Reshaping a nanobody against a RapZ C-terminal domain-containing protein

The target is a RapZ C-terminal domain-containing protein from Corynebacterium: MITIISIGKKYDQPQPCDIHLDATEWPTPPPGHRKADGRHPAIQTSVLTRNPIIFEHLLLTAQFAQRLAQEQDQVTVVIECSEGIHRSVAGAEALLAYVTELGEEATVFHRDLGRRSA

The starting nanobody, numbered sequentially along its chain: QVQLVESGGGLVQAGDSLRLSCAASGRTLSLIIMGWFRQAPGKERERVASIFTINGDPDYADSVKGRFTISRDNAKRTLYLQMNTLKPEDTAVYYCAAKDFYKRLYWGQGTQVTVSS

In silico complex, binder last:
Amino acid sequence: MITIISIGKKYDQPQPCDIHLDATEWPTPPPGHRKADGRHPAIQTSVLTRNPIIFEHLLLTAQFAQRLAQEQDQVTVVIECSEGIHRSVAGAEALLAYVTELGEEATVFHRDLGRRSA
Amino acid sequence: QVQLVESGGGLVQAGDSLRLSCAASGRTLSLIIMGWFRQAPGKERERVASIFTINGDPDYADSVKGRFTISRDNAKRTLYLQMNTLKPEDTAVYYCAAKDFYKRLYWGQGTQVTVSS
């Protein structure tokens, strides 16, 4: 089982994990899109397509998570950005898509979406 | 390397539907965008529809909105174009295309779609 958790640096420390990604330097979504969060396809597209290396990083992460899942029953991946709303959420959704396409059972949890202020 | 193979083209009457398929093989997880282009005789190749592979986010040319639907079956690594309410102006060679992480473009051989009046 692979568990993917998105978090914001603004809040609590990262939980213990096997793999940690820092998405703080990833492109931010345009101002007109910031009312939505990283679960929305338009946010994912705007964040992820601006730098193709992000896709490669996520695919390599998914493959490493798959390899660890052969050695242990639980694999935890934490993806972090500043607020835990857009970049880390979009990255976590994309990572879920990759690990699922690789044939792995996975879940995603967006730790800090409920903590968003208006 | 990625290989793309189209199928499903043919001769149909105006108002008919047709479904194109594009089978992808090779390093398909490296693909970030897939799409359909078409080229009619004497015209430039134009984008018909595209889809973002990771989340299925589609985009359509204005001329096909509401009539065509792009989709992808991730398990079969197959891209589809459902073409409804076909018009004679949809007559063209349809090409499957994809772009990978490194912005490399891959093209299929094309499949002919002919829509008679």

All structures and effects of sequence changes here are computed, not measured.

If we introduce N55Y/D57S/F101H into the starting binder, our first reference, we see far looser predicted binding. In the reference, Asn55 in CDR2 hydrogen-bonds to the target's Gln44 and Pro41 backbone, Asp57 bonds to Thr45, and Phe101 in CDR3 lies against Phe55, Glu56 and Leu59. The candidate cannot be placed reliably, and with both loops altered, no single swap takes the blame.

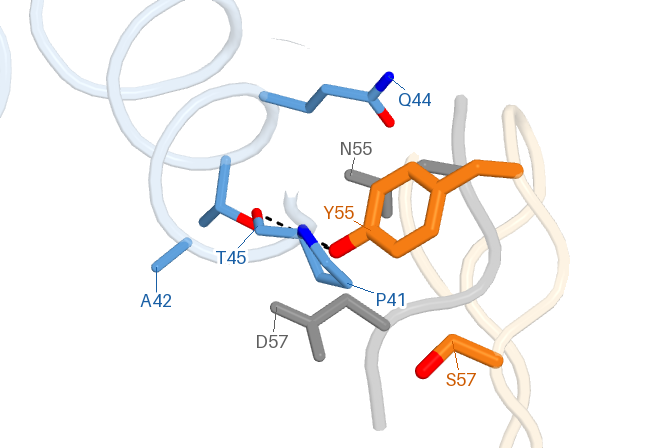
N55Y and D57S near target Pro41, Gln44 and Thr45, with old side chains gray, new ones orange and target residues blue. Each close-up shows one of several predicted models, with close polar atoms joined by dashes; the text counts only contacts that most of the models share.

For L29R/I54L/Y102D, the prediction is much worse, with no dependable pose. The binder's Leu29, in CDR1, normally meets the target's Leu59, Glu101 and Leu102, while Ile54 rests on Ala94, Ala97 and Tyr98. Aspartate replacing the binder's Tyr102 would face its hydrogen-bond partner, target Glu56, with a like charge, one plausible problem among several.

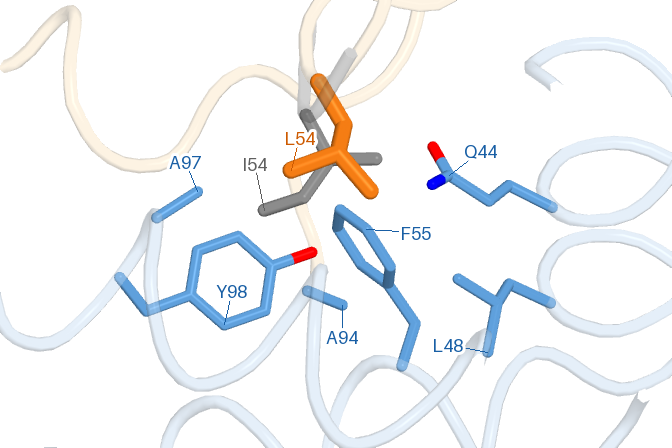
I54L beside target Ala94, Ala97 and Tyr98.

F101K in the binder's CDR3 is predicted to weaken binding sharply. This swap alone leaves the docking uncertain. Lysine could in principle pair with target Glu56, but the old ring also covers Phe55 and Leu59, and that greasy surface probably suits a charge poorly.

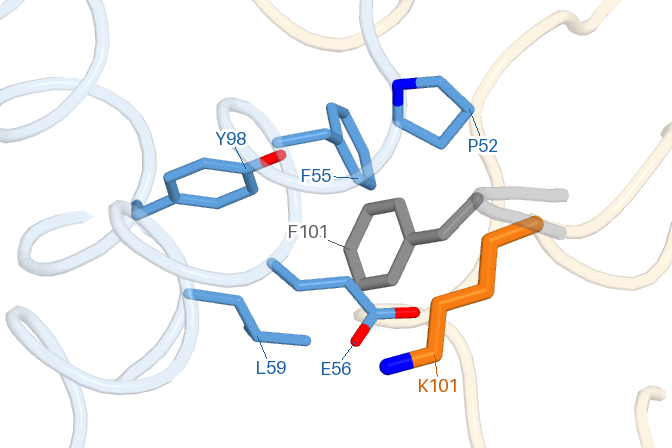
F101K near target Phe55, Glu56 and Leu59.

The candidate bearing F52P/N55D/F101I falls far below the reference in predicted binding and finds no convincing pose. It gives up the binder's Phe52 ring, which touches target Thr45, Thr49 and Phe55, and the hydrogen-bond donor of Asn55. Proline may also distort CDR2, so we learn little about isoleucine at 101.

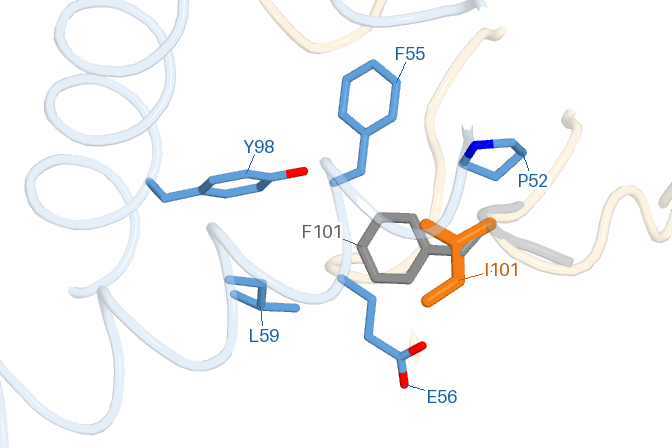
F101I laid onto the reference pose, near target Phe55, Glu56 and Leu59.

Next comes F52T/D57W, predicted to bind more tightly. The binder's Thr52 only grazes target Pro41, while Trp57 trades aspartate's bond to Thr45 for contact with His40 and Pro41, plausible partners for a broad ring. Elsewhere, the binder's Ser30 replaces Ile32 against target Phe55, Asn55 bonds to Glu93, and Phe101 reaches Leu48. The gain belongs to the pair, and this candidate becomes the reference.

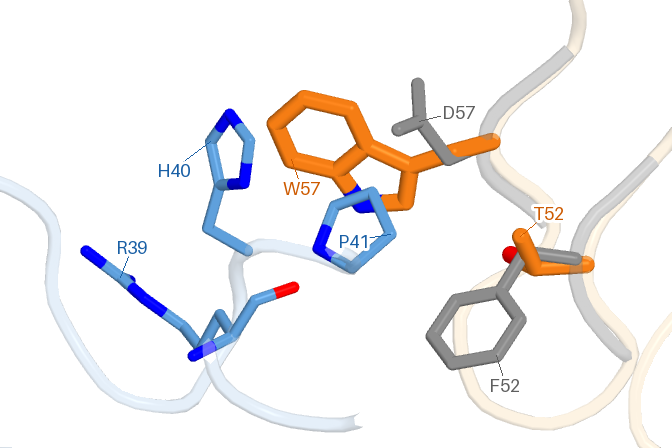
D57W and F52T near target Arg39, His40 and Pro41, with the old binder laid onto the new pose.

With L29N/S30D/Y102K, modelled binding becomes much looser and no clear pose emerges. The binder's Leu29 sits among target Leu59, Tyr98, Glu101 and Leu102, with Ser30 against Phe55. An amide and an acid likely fit this largely nonpolar patch badly, though the lysine also removes Tyr102's ring from the target's Pro52.

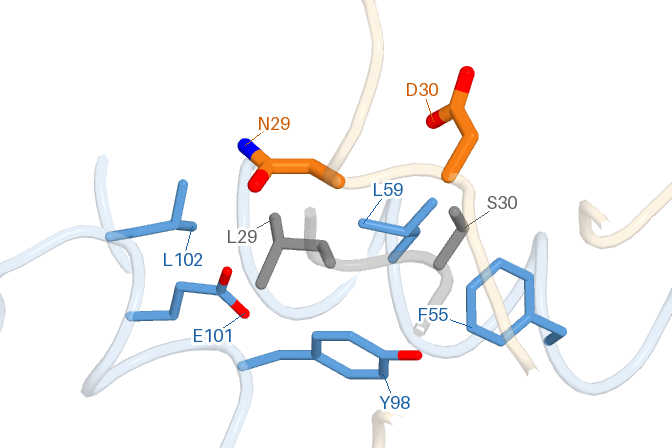
L29N and S30D near target Phe55, Leu59, Tyr98 and Leu102.

The computed verdict on N55A is worse. The binder's Asn55 here touches target Arg39 and hydrogen-bonds to Gln44 and Glu93, whereas alanine simply rests against Pro41. A methyl group cannot make those bonds, which probably explains the decline, although neighboring contacts rearrange too.

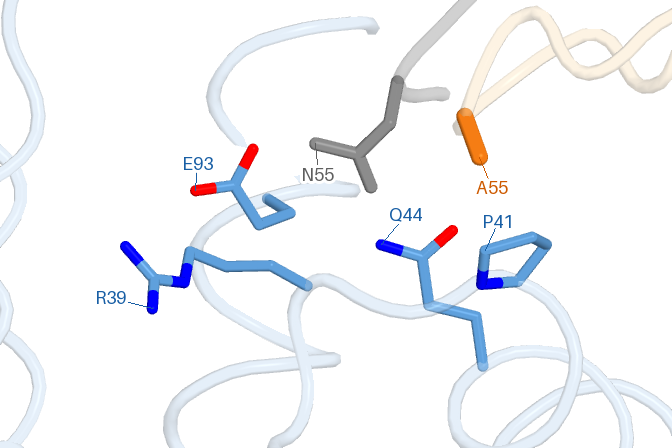
N55A among target Arg39, Pro41, Gln44 and Glu93.

Putting L29Q/N55Y/F101N into the binder greatly weakens predicted binding and leaves its placement unresolved. Amides replace both Leu29, beside target Tyr98 and Leu102, and Phe101, now against Leu48, Thr49 and Phe55. Lost hydrophobic contact is a reasonable suspect, but so is a bulky tyrosine at the binder's position 55.

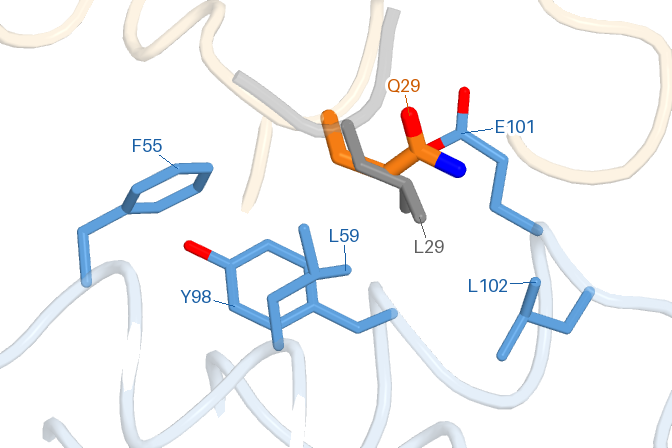
L29Q near target Leu59, Tyr98, Glu101 and Leu102.

The candidate carrying T52F/G56N/F101V far outperforms the reference in the prediction. The binder's restored Phe52 settles on target Pro41, which threonine hardly reached, and the compact Val101 keeps Leu48 and Phe55 while releasing Thr49. Neither glycine nor asparagine at binder position 56 makes a lasting contact.

Other parts of the binder adjust. Arg27 gains a salt bridge to target Glu56, Leu29 moves from Leu59 to Phe55, Thr28 loses a hydrogen bond to Glu101, and Asn55 exchanges its bond to Gln44 for one to the Arg39 backbone. The swaps cannot be credited separately, and all three enter the new reference.

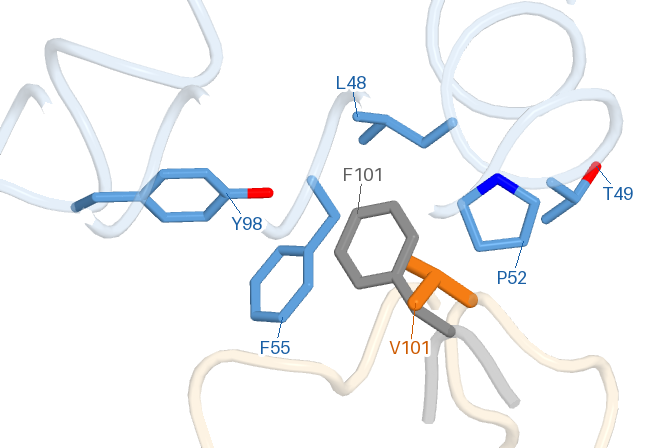
F101V beside target Leu48, Thr49 and Phe55.

S30N/I32W/N55L probably binds far more loosely, going by a prediction that settles on no firm pose. Leucine cannot reproduce Asn55's bond to the target's Arg39 backbone. The binder's Ser30 adjoins target Phe55 and its Ile32 just brushes Thr45 and Leu48, so larger side chains at either position may also crowd the interface.

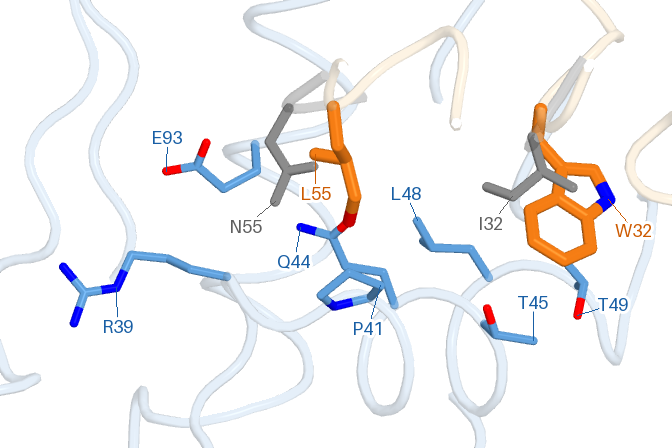
N55L and I32W near target Arg39, Thr45 and Leu48.

If we make F52I/V101Y, predicted binding drops steeply. The pose shifts, with the binder's Ile52 meeting target Thr49 instead of Pro41, and Tyr101 spreading over Pro52, Phe55, Glu56 and Leu59. Meanwhile, binder Arg27 loses its salt bridge and Leu29 leaves Phe55 and Tyr98. Broader contact at one position can come at a cost elsewhere.

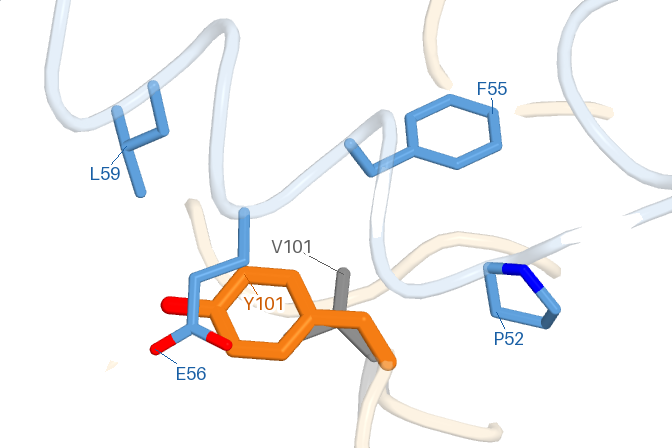
V101Y against target Pro52, Phe55, Glu56 and Leu59, with the old binder laid onto the new pose.

For F52Y, the computed call is much worse. With just an added hydroxyl, the binder's ring leaves target Pro41 for Thr45 and the pose shifts, again costing Arg27 its salt bridge and Leu29 its hold on Phe55 and Tyr98. This arrangement apparently has no comfortable place for that polar tip.

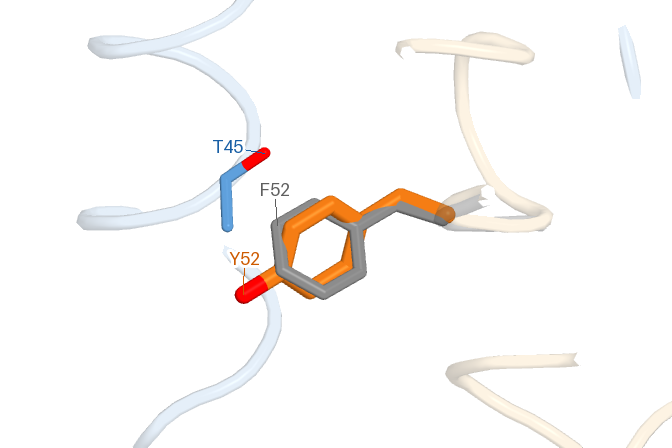
F52Y beside target Thr45, with the old binder laid onto the new pose.

W57E in the binder's CDR2 strengthens predicted binding. Tryptophan lies on target His40 and Pro41, while glutamate only skims Pro41. The binder's Phe52 gains contact with Gln44, and Asn55 loses its bond to the Arg39 backbone. These contacts do not clearly explain the improvement, and no new salt bridge appears. Glu57 joins the reference.

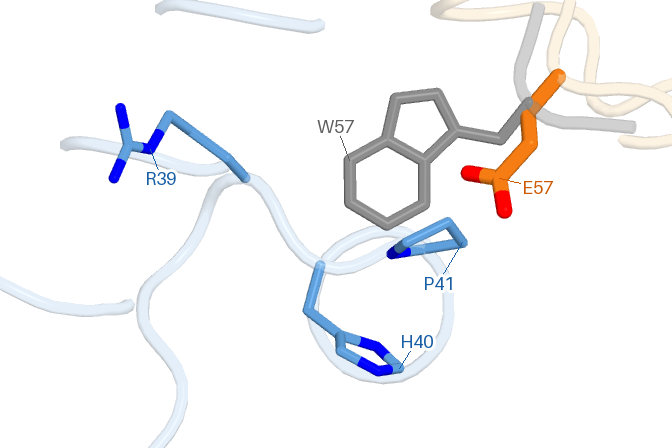
W57E near target Arg39, His40 and Pro41.

The binder bearing F52L/D100Q/Y102W is expected to do far worse than the reference, and its docking is unreliable. Asp100 scarcely reaches target Thr49, but Phe52 covers Pro41 and Gln44, and Tyr102 touches Pro52 and bonds to Glu56. Replacing these aromatic side chains may spoil the fit in both loops.

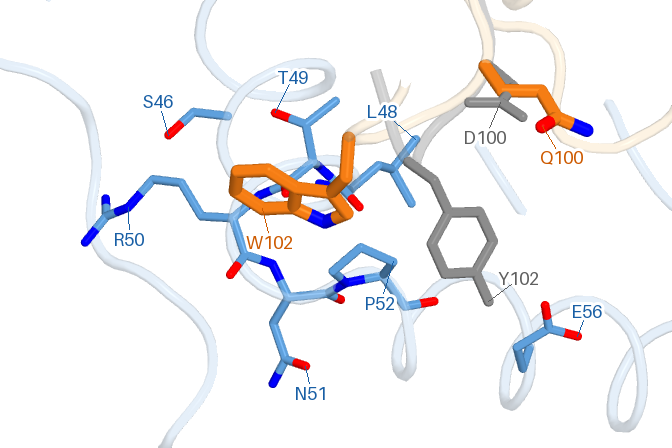
Y102W and D100Q laid onto the reference pose, near target Thr49, Pro52 and Glu56.

L29M comes out about level with the reference in predicted binding. Methionine keeps target Tyr98 and Glu101, and picks up Leu59 in place of Phe55 and Leu102. A flexible hydrophobic side chain seems an adequate substitute here, but with no clear gain, the binder keeps Leu29.

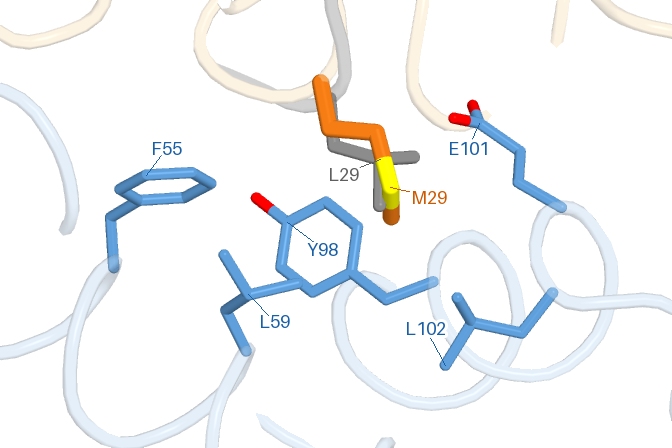
L29M among target Phe55, Leu59, Tyr98, Glu101 and Leu102.

Introducing D100M/V101P gives far looser modelled binding, without a trustworthy pose. The binder's Asp100 has little contact to lose, whereas Val101 sits on target Leu48 and Phe55. Proline restricts the backbone and could bend CDR3 away, though the loop might also need its aspartate.

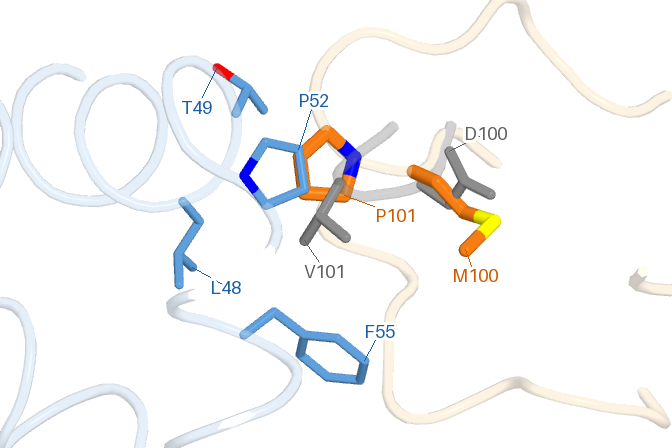
V101P and D100M laid onto the reference pose, near target Leu48, Thr49 and Phe55.

For R27I/L29T/Y102F, the forecast is much worse, and the binder has no well-defined position. Isoleucine cannot form Arg27's salt bridge to target Glu56, and phenylalanine lacks the hydroxyl Tyr102 offers that same residue. Threonine also shortens the side chain facing target Phe55 and Tyr98. Any of these could contribute.

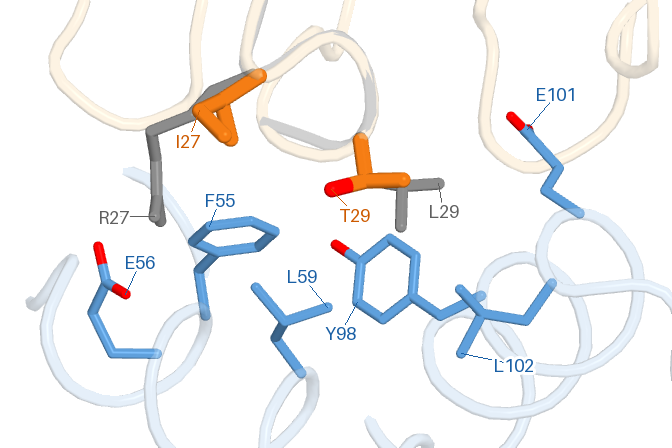
L29T and R27I laid onto the reference pose, near target Phe55, Glu56 and Tyr98.

R27F in the binder's CDR1 weakens predicted binding. The new ring finds target Phe55 and Leu59, but the salt bridge to Glu56 disappears, and the binder's Leu29 loses Phe55 and Leu102. The added hydrophobic contact apparently does not repay those losses.

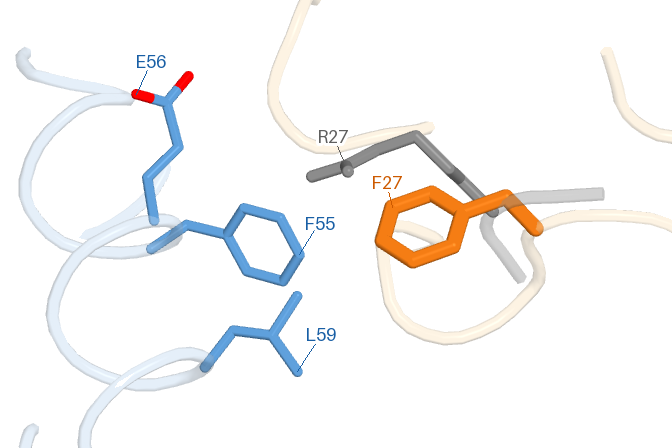
R27F near target Phe55, Glu56 and Leu59.

The best design overall is the reference reached with W57E. It differs from the start by G56N/D57E/F101V and has a confidently modelled interface, with far better predicted binding.

Its sequence is: QVQLVESGGGLVQAGDSLRLSCAASGRTLSLIIMGWFRQAPGKERERVASIFTINNEPDYADSVKGRFTISRDNAKRTLYLQMNTLKPEDTAVYYCAAKDVYKRLYWGQGTQVTVSS

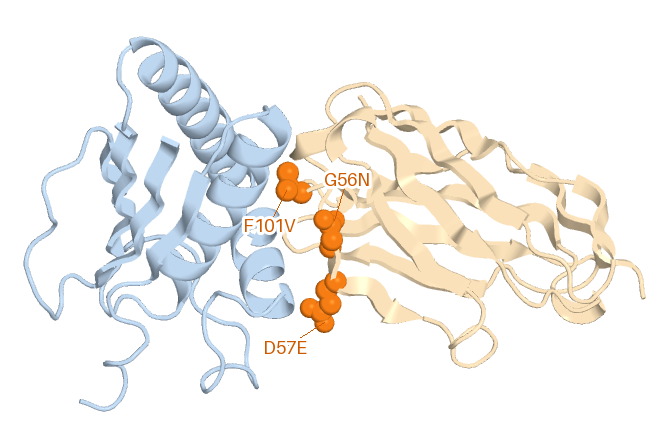
The final complex, with the target pale blue, the binder pale orange and side chains that differ from the start as orange spheres.

On this helical face of the target, the predictions favor hydrophobic contact flanked by charge pairs. The binder's position 29 suits leucine or methionine near target Tyr98. Val101 covers target Leu48 and Phe55, with Ser30 also against Phe55. In CDR2, Phe52 meets target Pro41 and Gln44, and Ile54 meets Gln44, Glu93 and Ala94. The target's Glu56 takes a salt bridge from binder Arg27 and a hydrogen bond from Tyr102, while its Glu101 pairs with framework Arg72.

The predictions also favor glutamate over tryptophan at binder position 57, despite its slight contact, and favored asparagine over alanine at 55 in an earlier reference. They argue against lysine at 101, tyrosine at 52 and trading Arg27 for phenylalanine. Polar replacements for Leu29, replacements for Tyr102 and prolines in the contact loops also look risky, though these appear only alongside other swaps.